The target was a DUF6275 family protein from Levilactobacillus.

Target sequence: MDSENFINLCRQNLVDLCNRKMDSIGGKADFKGSDFYVVWSSKTLQNNKAMMSTDVVAGLYFELTYSGDTKSMYVDVYERRENVCFKE

Starting nanobody sequence: QVQLVETGGGLVQAGGSLRLSCATSGFTFSMKTMGWYRQAPGKERELVASISDRGKTNYADSVKGRFTISRDNAKNTISLEMNSLKPDDTAVYYCNIIRLFTEPPDNWGQGTQVTVSS

Predicted complex (target, then binder):
């Protein structure tokens, strides 16, 4: 999949996923594609992959992998558990 | 253990104002998106305002322009300034951590009652 179509699909899938989750906690289902930004992306011969995040809810990261063979998007959801500061 | 203590509720006339406060402990406050919820009798609890760890705010349409959420990371508190109150705002107000992808929060405080008379 070309990179522009891949990122657009990522945004669509994250909007759908996060709005369903927001509804489940009694919130307004108001995520938009523009709420998600690319942290990094890569393309190999057969796979597209990106890490995306949002400023709407703290500490969430989404690793999205598209498989052209199955026309499937896989989303791994990560939540920041700790923030530790080491001073010199 | 997570503790959430809501204060500042009361009885006000329509068009009036209140400021709610939420004291928190037992978690890393600065890393969390926090929210104010409300629950009227016979209705489901709804999220009315949220504020991210970076200070980004979001509001339910029913309160946008009238309510302002804020946070103070030094005191581990969030606040809700409520202006132009309407009878429909009558509810018990709760604060909590916003969690989309883990178990729903089960650490609710007692809440604070807001009653808006006409």
């Amino acid at each position: 999949m070309d990179s522009e179509n891949f990122i657009n699909l990522c945004r669509q899938n994250l909007v759908d996923l996060c709005n369903r989750k927001m509804d489940s906690i009694g919130g307004k289902a108001d995520f938009k594609g523009s709420d998600f930004y690319v942290v990094w992306s890569s393309k190999t011969l057969q796979n597209n992959k990106a890490m995306m995040s949002t400023d709407v809810v703290a500490g969430l990261y989404f690793e999205l992998t598209y498989s052209g063979d199955t026309k499937s998007m896989y989303v791994d959801v990560y939540e920041r558990r700790e923030n530790v500061c080491f001073k010199e | 253990q997570v503790q959430l203590v809501e204060t500042g509720g009361g009885l006000v006339q329509a068009g009036g104002s209140l400021r709610l406060s939420c004291a928190t402990s037992g978690f890393t406050f600065s890393m969390k998106t926090m929210g104010w919820y409300r629950q009227a009798p016979g209705k489901e609890r709804e999220l009315v305002a949220s504020i991210s760890d970076r200070g980004k705010t979001n509001y339910a349409d029913s309160v946008k322009g009238r309510f302002t959420i804020s946070r103070d990371n030094a005191k581990n508190t969030i606040s809700l300034e409520m202006n132009s109150l309407k009878p429909d705002d009558t509810a018990v107000y709760y604060c909590n951590i916003i969690r989309l992808f883990t178990e729903p929060p089960d650490n609710w405080g007692q809440g604070t009652q807001v009653t808006v008379s006409s």

All structures and outcomes here were predicted by computation, not measured in an assay.

The first round swapped S52->L and L100->V in the binder, and ranked worse than the start. L52 lost serine's hydrogen bond to the backbone of target D55, while V100 traded target K21 and I25 for C18 and L60. The pose also shifted, making either swap hard to blame.

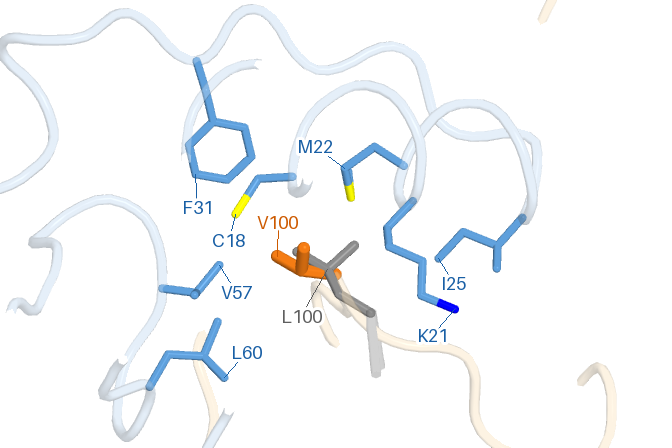
L100->V, old side chain gray and new orange, with target residues including C18, K21, I25 and L60 in blue. Each close-up shows one of several predicted models, with close polar atoms joined by dashes; some don't hold up in repeat predictions, and the text doesn't count them.

S52->H with K56->N also ranked worse than the start. H52 hydrogen-bonded to the target backbone at D55 and A58, but N56 gave up lysine's salt bridge to target D35 and its packing on V56. Those losses may have outweighed histidine's added contacts.

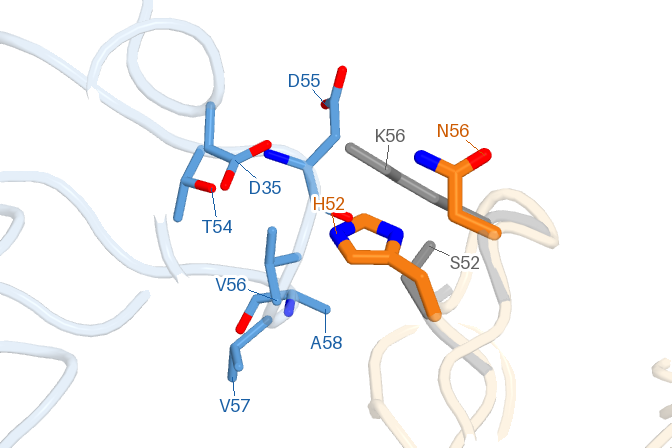
S52->H and K56->N beside target D35, D55, V56 and A58.

Round three, K32->E with N58->L, ranked better and became the running best. E32 formed a salt bridge with target R80, which lysine could not offer. Where N58 had only grazed target V56, leucine packed against M22, D30 and V56. Either charge pairing or nonpolar burial could explain the gain.

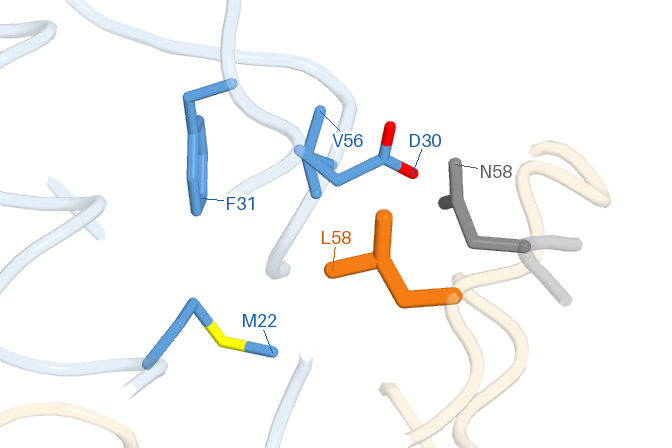
N58->L among target M22, D30, F31 and V56.

On that background, M31->Y with F101->K ranked far worse. Y31 kept methionine's contacts with target R80 and N83. F101 had sat among target L17, C18, K21, L60, F62 and V77, whereas lysine touched only E79, probably leaving a largely hydrophobic pocket empty.

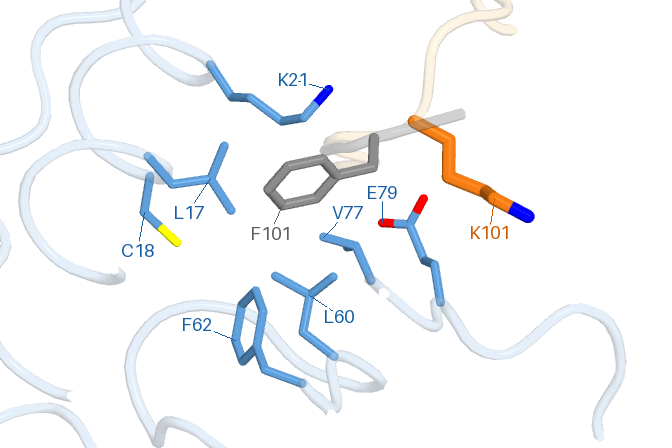
F101->K with target L17, C18, F62, V77 and E79.

Next came T33->I with L58->F, which ranked far worse than the running best. Lacking threonine's hydroxyl, I33 lost the hydrogen bond to the backbone of target A58. F58 stayed on target M22 but left D30 and V56 for A29, perhaps because the ring fitted poorly.

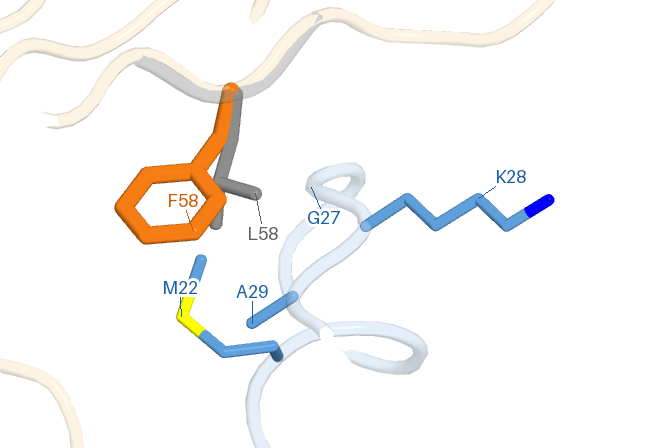
L58->F near target M22 and A29, with the old binder laid onto the new pose.

Round six paired M31->Y with F101->I and ranked worse. Isoleucine retained packing on target V77 but lost L17, C18, L60 and F62. Since round four also carried Y31, the milder setback placed isoleucine above lysine, plausibly because it preserved some hydrophobic contact.

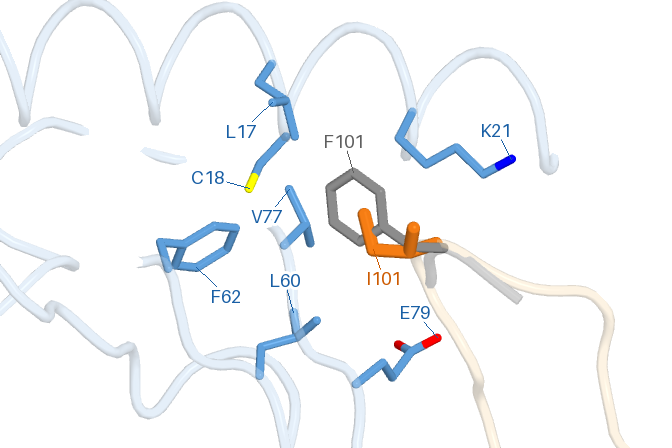
F101->I with target K21, L60, F62, V77 and E79.

With M31->Q and I98->L, the design ranked better, and both swaps were carried forward. Q31 kept the backbone hydrogen bond to target R80 and the packing on N83. L98 settled against target V57, which isoleucine had hardly reached. That packing was a plausible cause, though neither swap was tested alone.

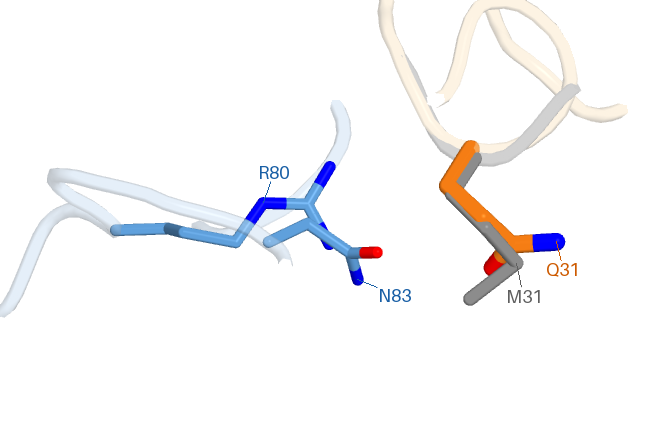
M31->Q beside target R80 and N83.

Y59->H with F101->N ranked far worse than this new running best. H59, like tyrosine, only brushed target K28. N101 hydrogen-bonded to target K21 but lost the ring's contacts with L17, C18, L60 and F62, suggesting that a polar bond was poor compensation for a filled pocket.

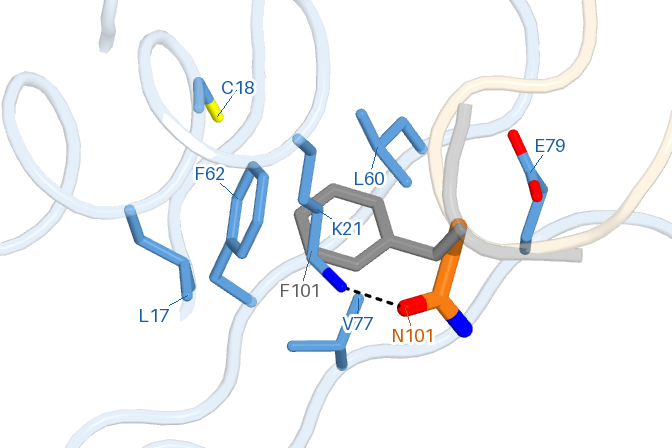
F101->N with target L17, K21, F62, V77 and E79.

In round nine, T28->K with L100->E ranked far worse. The binder's new lysine lost threonine's hydrogen bonding to target N83. E100 stayed against target K21, M22, F31 and L60 but lost C18. Burying a carboxylate in such mostly nonpolar surroundings was probably costly.

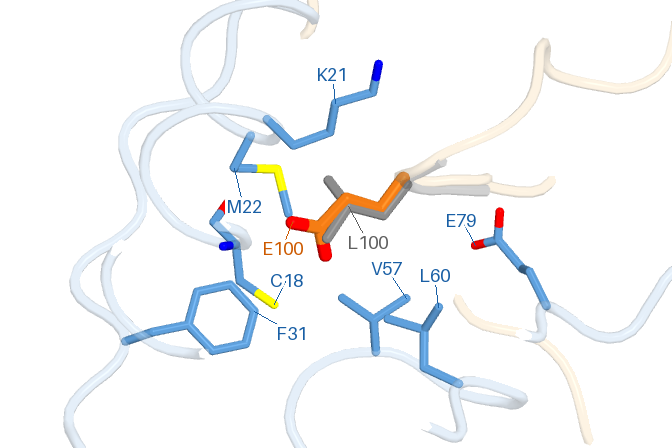
L100->E among target C18, K21, M22, F31 and L60.

L100->F with T102->S ranked better and took over as the running best. F100 kept leucine's contacts with target C18, K21, M22, F31 and L60 and added V57, seemingly filling the site more fully. S102 preserved threonine's hydrogen bonds to target E79. Elsewhere, binder Y59 and D61 gained backbone hydrogen bonds to target K28 and G26, respectively, while binder L47 let go of target I25.

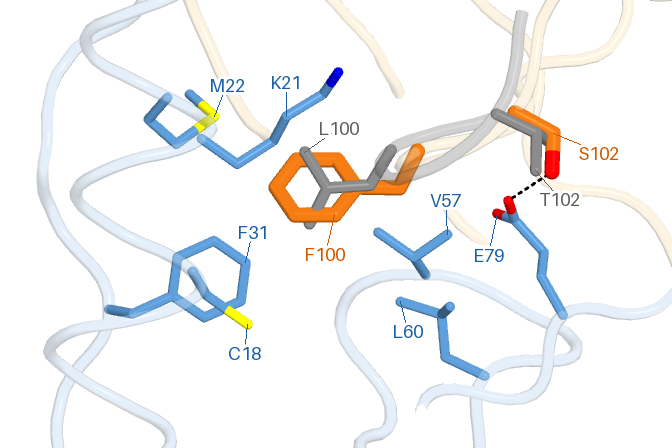
L100->F and T102->S with target M22, F31, V57, L60 and E79.

Round eleven tried T33->S with S52->R and ranked far worse. S33 still hydrogen-bonded to the backbone of target A58. R52 kept serine's bond to target D55 and reached the T54 backbone, but binder R54 and K56 stopped packing on target D55. Arginine's bulk may have displaced its neighbours in CDR2.

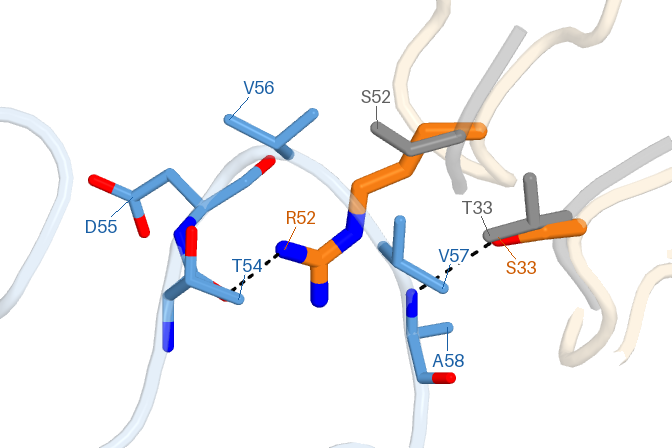
S52->R and T33->S along target T54 to A58.

Combining Q31->A with F100->H gave a design that ranked far worse. A31 retained glutamine's contacts with target R80 and N83. H100 hydrogen-bonded to target E79 but lost all of phenylalanine's packing, which suggested that the site needed hydrophobicity and not merely a ring.

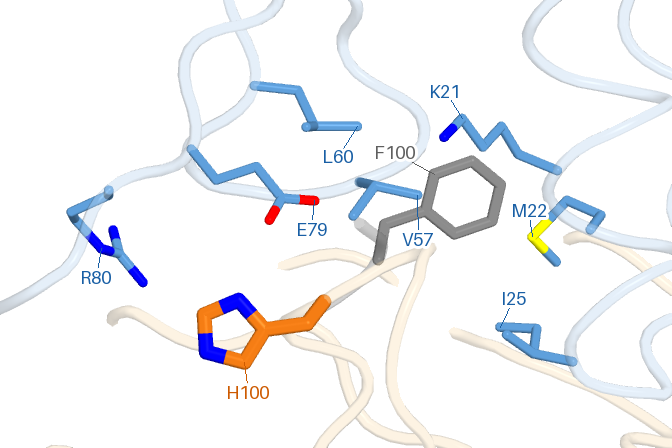
F100->H with target K21, M22, V57, L60 and E79.

The adjacent swaps L58->Y and Y59->L ranked far worse. Y58 held on to target M22 but left F31 and V56 for G27. L59 made no lasting contact, and the backbone hydrogen bonds to target K28 and G26 disappeared, as though this stretch of binder had peeled away from the target loop.

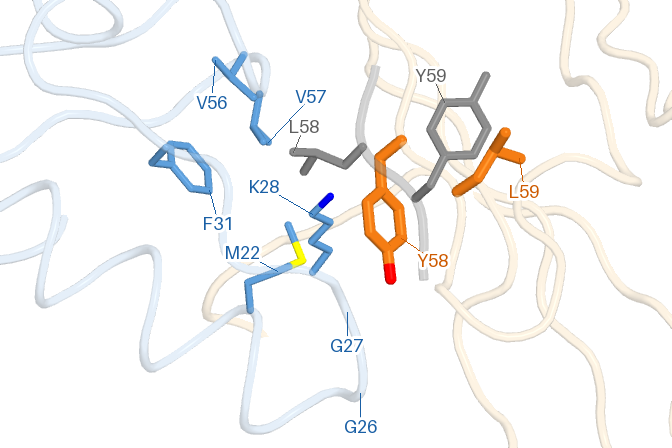
L58->Y and Y59->L near target M22, G26, K28, F31 and V56.

Round fourteen, Y59->S with F100->L, ranked worse than the running best. Leucine touched the same target residues as phenylalanine, though with less bulk. S59 lost the backbone hydrogen bond to target K28, and binder D61 lost its bond to target G26. Looser filling or the lost loop contacts could have been responsible.

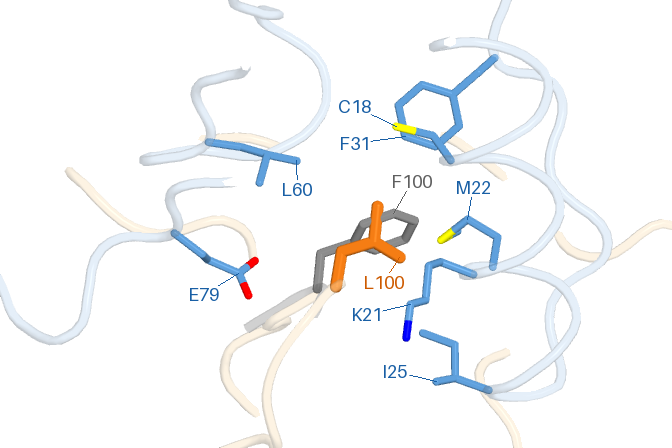
F100->L among target C18, K21, M22, F31 and L60.

Swapping R54->S together with L58->F ranked far worse. S54 replaced packing on target D55 with a hydrogen bond to its backbone, and F58 kept leucine's partners, target M22, F31 and V56. However, binder S52 and Y59 lost their hydrogen bonds to the target, so the larger ring may have been accommodated at their expense.

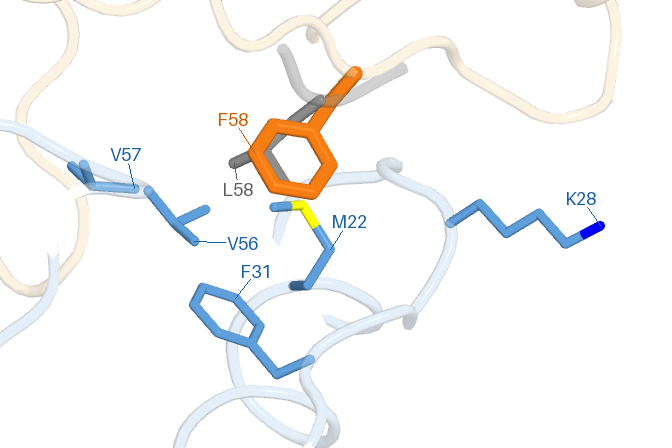
L58->F with target M22, K28, F31 and V56.

S52->W with Y59->L ranked far worse. Tryptophan reached target M22, F31, V56 and V57 but forfeited serine's hydrogen bond to D55. Binder L59 and T33 also lost their bonds to the target backbone at K28 and A58. The extra hydrophobic contact apparently could not replace those anchors.

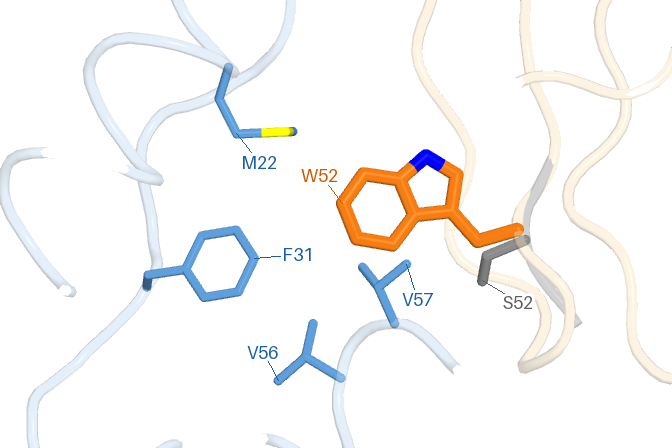
S52->W near target M22, F31, V56 and V57, with the old binder laid onto the new pose.

The best design overall came from round ten and carried M31->Q, K32->E, N58->L, I98->L, L100->F and T102->S. It ranked far better than the start, and its interface was predicted with confidence.

Final sequence: QVQLVETGGGLVQAGGSLRLSCATSGFTFSQETMGWYRQAPGKERELVASISDRGKTLYADSVKGRFTISRDNAKNTISLEMNSLKPDDTAVYYCNILRFFSEPPDNWGQGTQVTVSS

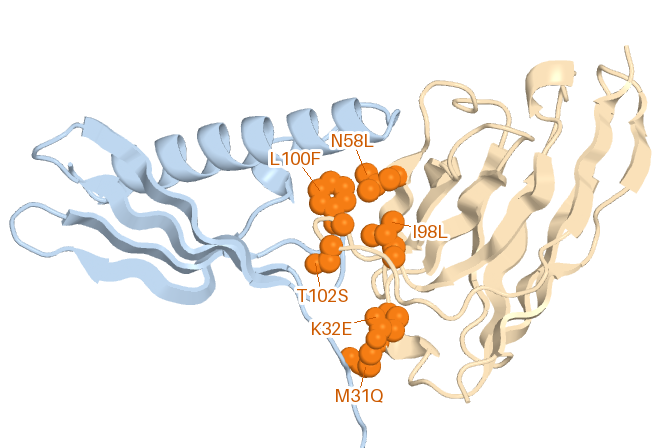
The final complex, target pale blue and binder pale orange, with side chains that differ from the start as orange spheres.

Against this target, the predictions favored large hydrophobic side chains in CDR3: binder F100 against target M22, F31, V57 and L60, and binder F101 in the pocket around target L17, C18, F62 and V77. Beside them, the best design had leucine at 98 on target V57 and a small hydroxyl side chain at 102 for target E79. The predictions also favored an acidic binder residue at 32, facing target R80, and leucine at 58, over target M22, F31 and V56. Binder T33, S52, Y59 and D61 anchored the rest through hydrogen bonds to the target backbone, whereas binder position 31 kept its backbone bond with every side chain tried.

The predictions disfavored smaller, polar or charged residues at binder 100 and 101, aromatic rings at 58, bulk at 52 and replacement of Y59. Because the swaps came in pairs, these preferences were inferred mostly from patterns across rounds.